Designing a nanobody against a DUF4262 domain protein

An exposed aspartate is comfortable in water, and a binder that covers it must replace the hydrogen bonds it takes away. A tryptophan or valine is better served by close nonpolar contact. The site considered here, on a DUF4262 domain-containing protein from Mycobacteriaceae, sets both kinds of residue side by side, and one nanobody has to accommodate them together. All complexes described here are computer models, and the binding outcomes are predicted from them, not measured.

Target sequence: MCSDYYDLLQGKIRKAGWTVQYVESDRPPYAYTIGLHDWDVPELLITGVSRQRGLRLLDAVARKLVSGEVLTPGQQVSLPDGPLVEVVEVGHPDVHMGWAVAFGGPDIEALQLVWADGRGRWPWSAQFVDGRATQPVLGCRTLGASWP

Starting nanobody sequence: QVQLQESGGGLVQAGGSLRLSCAASGNTNILFVMGWYRQAPGKERELVASIRRSGRANYADSVKGRFTISRDNAKNTVYLQMNSLKPEDTAVYYCAAVATPLRPYEPMTESDVDYWGQGTQVTVSS

Residues are numbered sequentially along each chain, not by an antibody convention. On the target, Asp38 and Trp39 lie in a helix that gives way to a loop bearing Asp40 and Val41. Helical Arg14, Val66 and Ser67 and the loop residue Gly68 are nearby. Mutations are always in the nanobody, mostly around its binding loops CDR1, CDR2 and CDR3. Each mutant is made from, and compared with, the best design so far, called the working design.

Pro101 in CDR3 rests against the target's Val41, Val66 and Gly68. What does Pro101Ile do to this nonpolar contact?

Prediction: The mutant comes out far behind, and the model cannot place it reliably on the target. Isoleucine is also nonpolar, but it is bulkier and lacks the ring that restrains proline's backbone, so the loop may lose its fit.

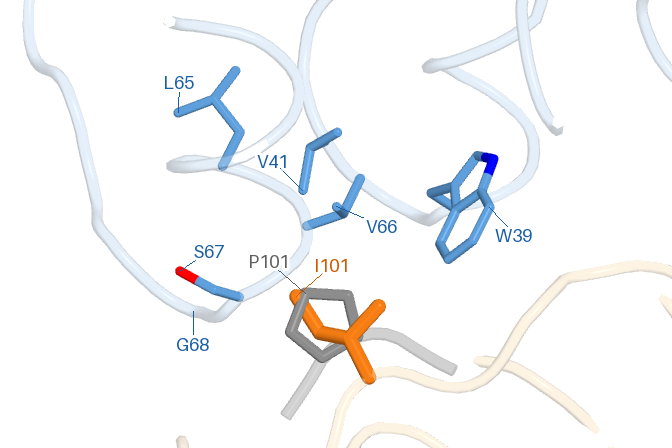
Pro101Ile beside target Val41, Val66 and Gly68, with the old side chain gray, the new one orange and target residues blue. Throughout, dashed lines are the polar contacts of just the one model drawn; the text goes by what most predictions agree on, which may be fewer bonds.

Arg56 in CDR2 forms a salt bridge with the target's Asp38 and a hydrogen bond to its backbone. How does Arg56Trp fare?

Prediction: Predicted binding is greatly reduced, with no dependable binding arrangement. Tryptophan has no positive charge, so its large ring probably makes a poor neighbor for the carboxylate.

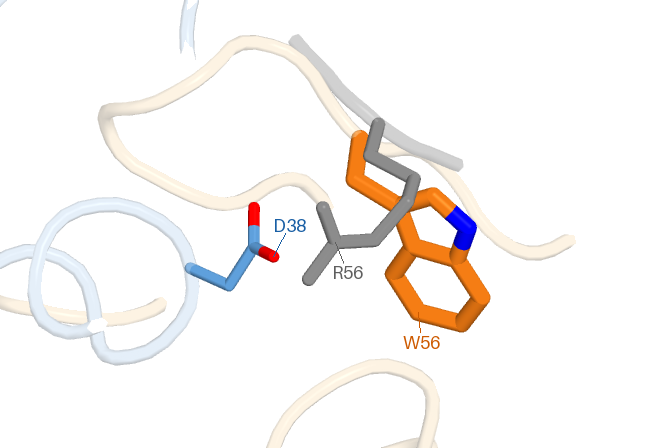
Arg56Trp with target Asp38.

Tyr105 in CDR3 also hydrogen-bonds to the target's Asp38. What follows from Tyr105Leu?

Prediction: This mutant falls behind in the prediction. Leu105 keeps no consistent contact with the target, probably because it is shorter and has no hydroxyl to offer the aspartate.

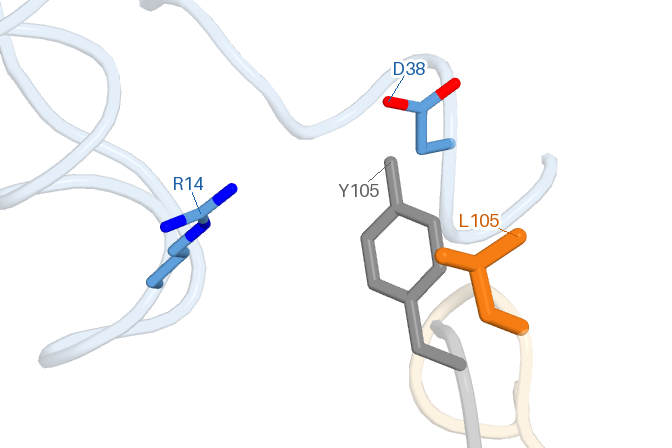
Tyr105Leu with target Arg14 and Asp38.

Arg52 in CDR2 lies against the target's Asp40, forms a salt bridge with it and hydrogen-bonds to the backbone of Asp38. How does Arg52Lys compare?

Prediction: It is far behind, and its placement is uncertain. Lysine keeps the charge, but its single amino group probably cannot bridge a side chain and a backbone as arginine's broad guanidinium group does.

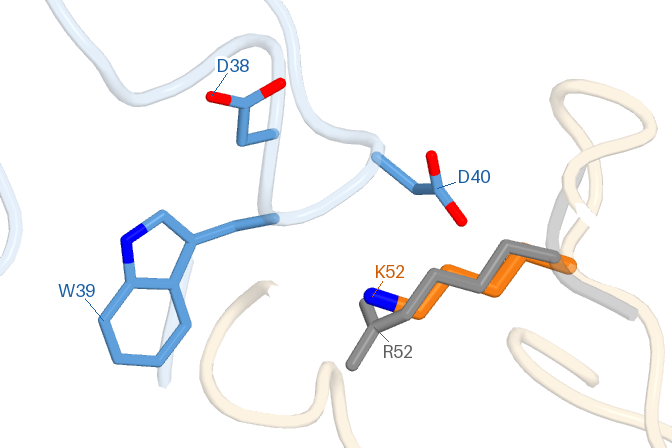
Arg52Lys with target Asp38, Trp39 and Asp40.

Phe32 in CDR1 sits against the target's Val41. What is the effect of Phe32Tyr, which adds a hydroxyl to the ring?

Prediction: Predicted binding is improved, and this mutant becomes the working design. Tyr32 lies against Asp40 instead. Elsewhere, the nanobody's Thr100 meets target Ser67 and its Tyr105 meets target Arg14, while Arg56 loses its hydrogen bond to the Asp38 backbone. A more polar ring may suit the acidic neighbor and let the loops settle differently, although no hydrogen bond from the new hydroxyl is seen.

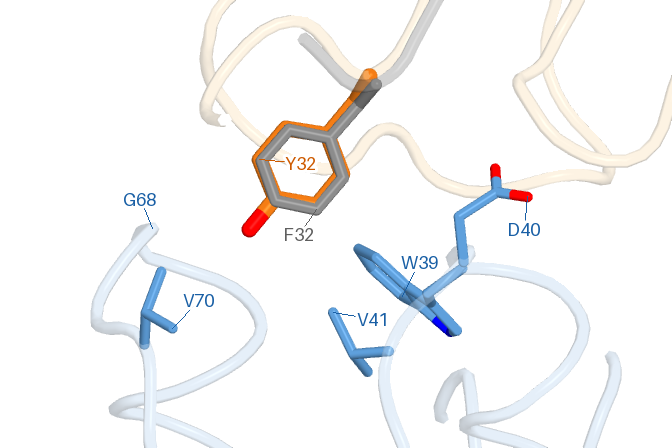
Phe32Tyr with target Trp39, Asp40 and Val41.

Leu102 in CDR3 only grazes the target's Trp39. What happens with Leu102Ser?

Prediction: Predicted binding drops sharply, and no reliable complex emerges. So light a contact does not explain the loss. Leucine may help support the loop in a way that small, polar serine cannot.

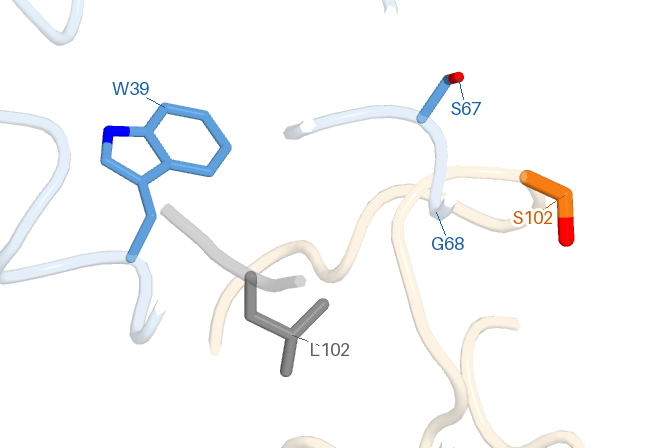
Leu102Ser laid onto the earlier design's pose, with target Trp39, Ser67 and Gly68.

Thr100 in CDR3 now touches the target's Ser67. Where does Thr100Asp leave the design?

Prediction: It ends up far behind, without a trustworthy position on the target. A carboxylate is costly to remove from water, and this stretch of helix probably offers no positive charge in compensation.

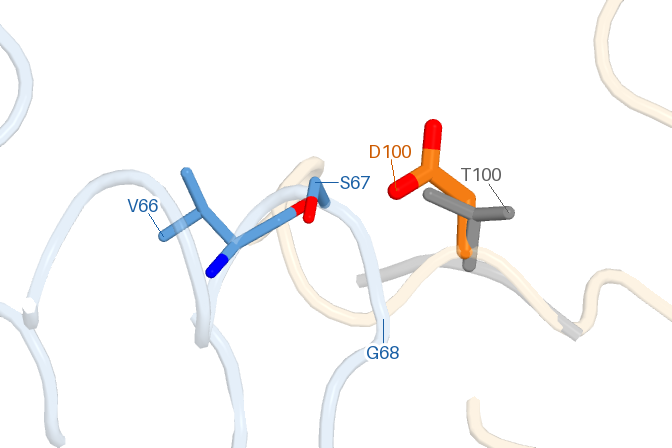
Thr100Asp laid onto the earlier design's pose, with target Val66, Ser67 and Gly68.

Tyr32 lies against the target's Asp40. How does Tyr32Asn, a smaller polar replacement, perform?

Prediction: Predicted binding is much reduced, and the model settles on no clear arrangement. Asparagine can donate hydrogen bonds but lacks the broad ring shared by phenylalanine and tyrosine, which suggests that polarity alone is insufficient.

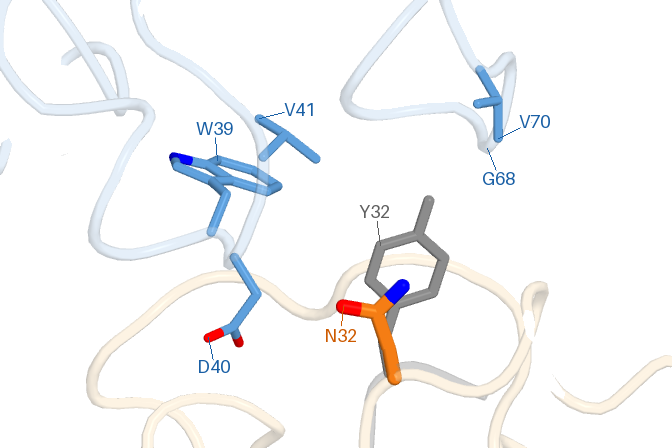
Tyr32Asn with target Trp39, Asp40 and Val41.

Arg52 still rests on the target's Asp40, pairs with its charge and bonds to the Asp38 backbone. What does Arg52Tyr do?

Prediction: The mutant comes out far behind. Tyr52 only brushes the two aspartates. The nanobody's Arg53 gains a backbone hydrogen bond with Asp40, and Arg56 regains its bond to the Asp38 backbone, but these apparently cannot make up for arginine's lost interactions.

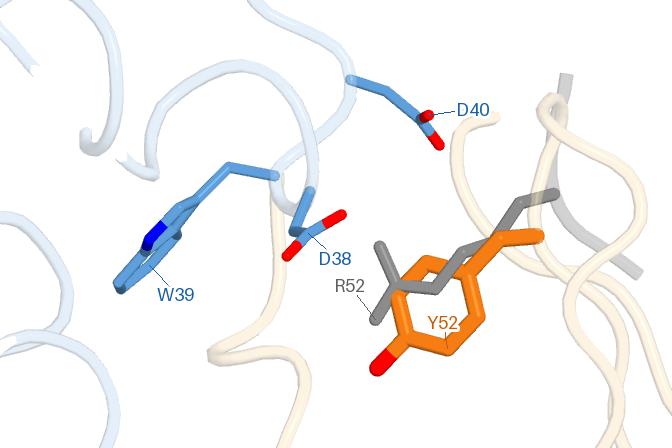
Arg52Tyr with target Asp38, Trp39 and Asp40.

Thr100 offers a small side chain to the target's Ser67. What comes of Thr100Phe?

Prediction: Predicted binding is reduced, though less than with aspartate. Phe100 makes no lasting target contact despite its size. Taken together, the two mutants suggest that a compact, uncharged residue fits here.

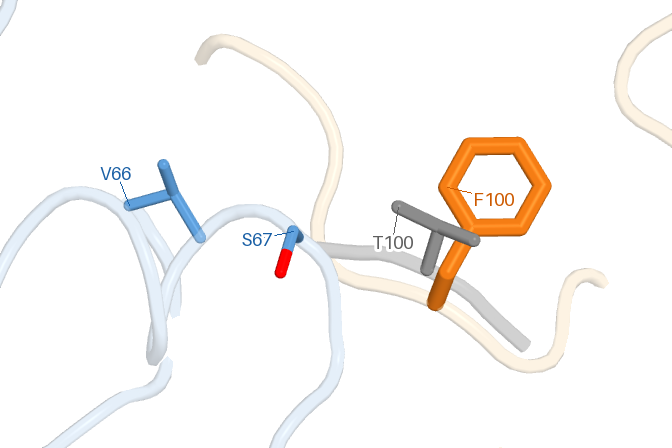
Thr100Phe with target Val66 and Ser67.

Asn29 in CDR1 has no regular contact with the target. What is the result of Asn29Leu?

Prediction: The mutant comes out ahead in the prediction and becomes the working design, carrying Tyr32 with it. Leu29 also stays clear of the target, so contacts do not explain the gain. An indirect effect on the shape of CDR1 is possible.

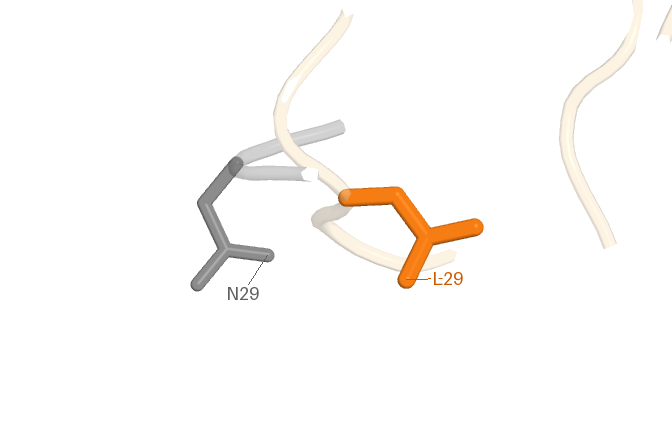
Asn29Leu, with no target residue close enough to be drawn.

With Tyr32 and Leu29 in place, Arg52 keeps its salt bridge to target Asp40 and its bond to the Asp38 backbone. How does Arg52Lys fare in this setting?

Prediction: Once again it trails by a wide margin and cannot be placed reliably. The same result in two backgrounds supports the inference that arginine's shape and hydrogen bonding matter as well as its charge.

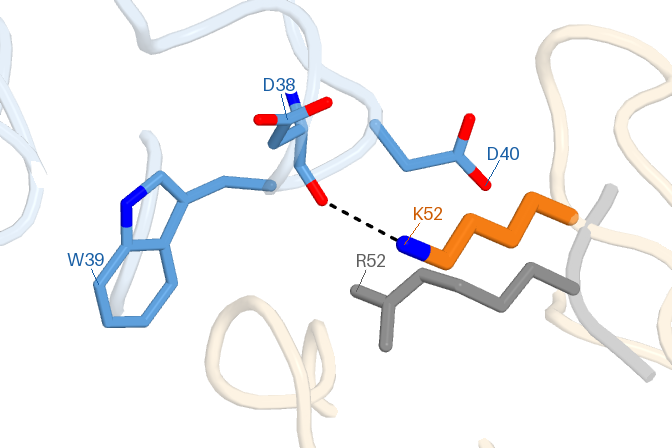
Arg52Lys in the Leu29 design, with target Asp38, Trp39 and Asp40.

Tyr32 continues to touch the target's Asp40. What does Tyr32Ser, which has a hydroxyl but no ring, do?

Prediction: There is a large fall in predicted binding. Ser32 still touches Asp40, and the nanobody's Arg53 gains a backbone hydrogen bond with that residue. As with asparagine, the likely loss is the ring's bulk, which may fill space or brace neighboring loops.

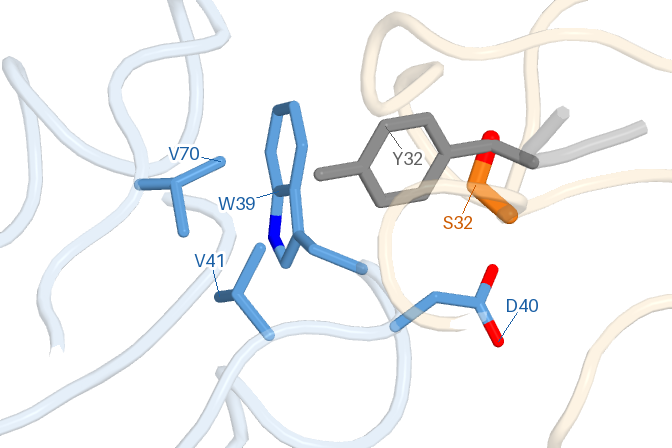
Tyr32Ser with target Trp39, Asp40 and Val41.

Tyr105 leans on the target's Arg14 in the working design. How does Tyr105Trp compare?

Prediction: It comes out far behind, with no credible docked arrangement. Tryptophan can stack against arginine in principle, but it may be too wide here. Since leucine also lost ground, tyrosine's particular shape and hydroxyl seem to matter.

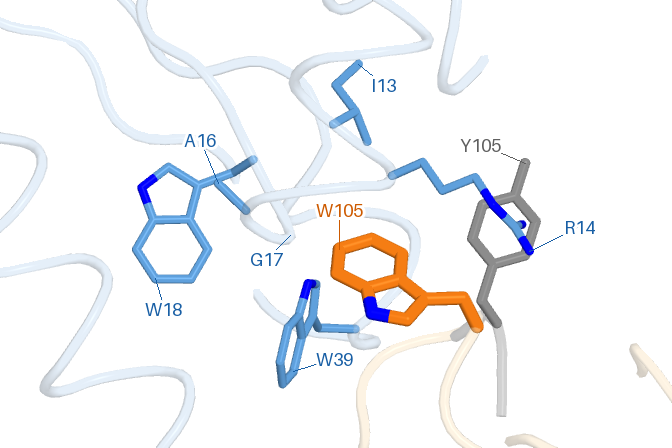
Tyr105Trp laid onto the earlier design's pose, with target Arg14, Gly17 and Trp39.

Arg52 links the target's Asp40 side chain to its Asp38 backbone. What follows from Arg52Phe?

Prediction: Predicted binding is greatly reduced. Phe52 does lie against Asp40, and the nanobody's Arg53 picks up a backbone hydrogen bond there. A hydrocarbon ring, however, probably covers the carboxylate without satisfying it.

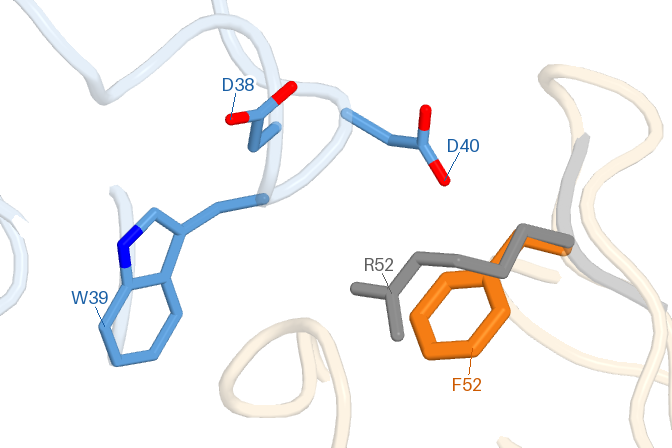
Arg52Phe with target Asp38, Trp39 and Asp40.

Methionine is long and flexible, like the Arg52 side chain that bonds to target Asp38 and Asp40. What does Arg52Met do?

Prediction: This mutant is also far behind, and its position is unresolved. Reach alone appears inadequate, and every replacement tried here lacks the guanidinium group.

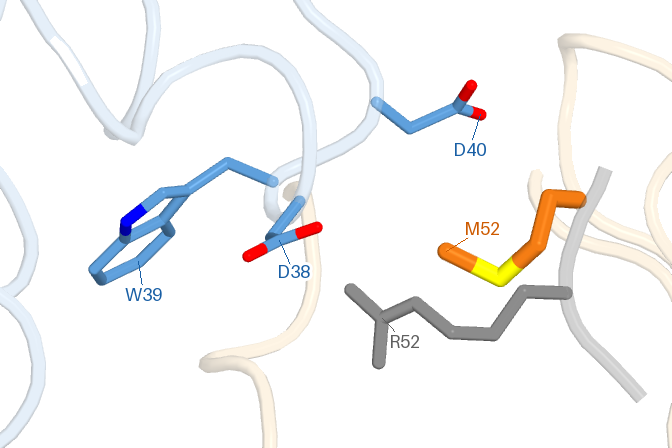
Arg52Met with target Asp38, Trp39 and Asp40.

Pro101 remains seated on the target's Val41, Val66 and Gly68. What is the effect of the similarly sized threonine in Pro101Thr?

Prediction: Predicted binding falls steeply, and no reliable complex is found. Threonine frees the backbone and brings a hydroxyl to a largely nonpolar patch, and either change could be costly.

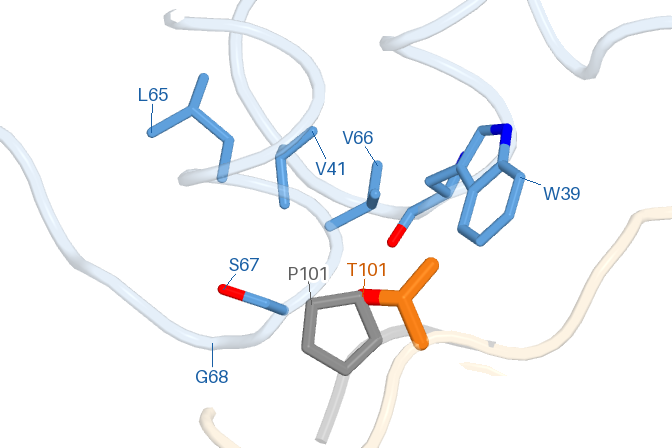
Pro101Thr laid onto the earlier design's pose, with target Val41, Val66 and Gly68.

Alanine is small and nonpolar. How does Pro101Ala fare against the same target Val41, Val66 and Gly68?

Prediction: It lands far behind, again with uncertain placement. Larger, similarly sized and smaller replacements all lose heavily, which points to proline's ring, both its shape and its hold on the backbone.

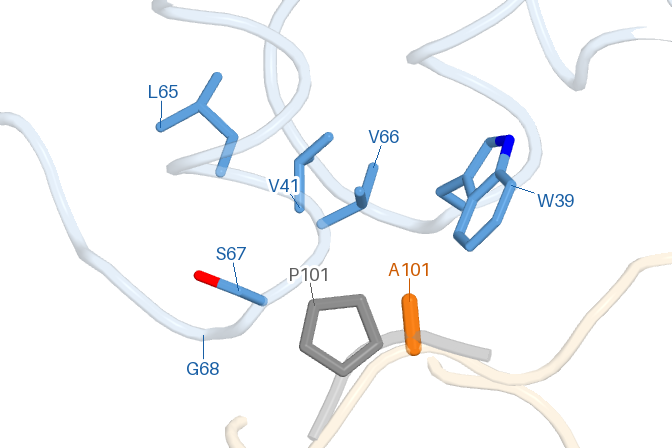
Pro101Ala laid onto the earlier design's pose, with target Val41, Val66 and Gly68.

The best design overall carries Phe32Tyr and Asn29Leu. It comes out far ahead of the starting nanobody in the prediction, although its modeled interface is only moderately certain.

Final nanobody sequence: QVQLQESGGGLVQAGGSLRLSCAASGNTLILYVMGWYRQAPGKERELVASIRRSGRANYADSVKGRFTISRDNAKNTVYLQMNSLKPEDTAVYYCAAVATPLRPYEPMTESDVDYWGQGTQVTVSS

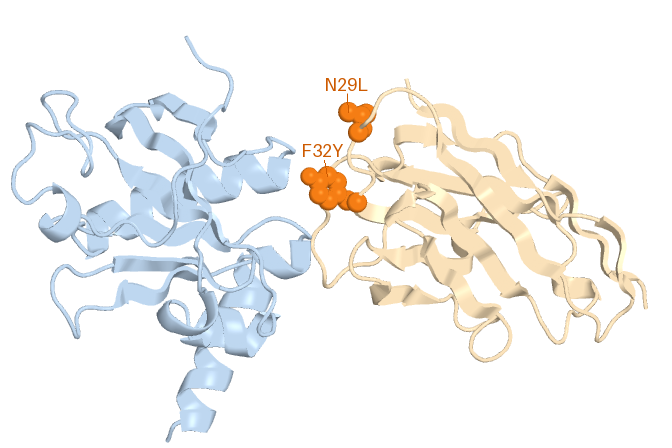
The whole final complex, with the target pale blue, the nanobody pale orange and the side chains that differ from the start as orange spheres.

For the target's acidic residues, the predictions favor arginine at nanobody positions 52 and 56. In the final model, Arg52 pairs with Asp40, Arg56 pairs with Asp38, and both hydrogen-bond to the Asp38 backbone. For the nonpolar patch of Val41, Val66 and Gly68, they favor proline at 101. The nanobody's Arg103 and Pro104 cover target Trp39, with Pro104 also touching Asp38, but neither is tested by mutation.

Around this core, the predictions favor an aromatic ring at 32, preferably tyrosine against target Asp40, and tyrosine at 105 against target Arg14. They also favor compact, neutral threonine at 100 and leucine at 29 and 102, though none of these is a main contact in the final model. The changes to avoid are replacing either aspartate-binding arginine, even with lysine at 52, opening the proline ring at 101, shrinking 32 or 102 to a small polar residue, putting an acid or a bulky ring at 100, and trading Tyr105 for leucine or tryptophan.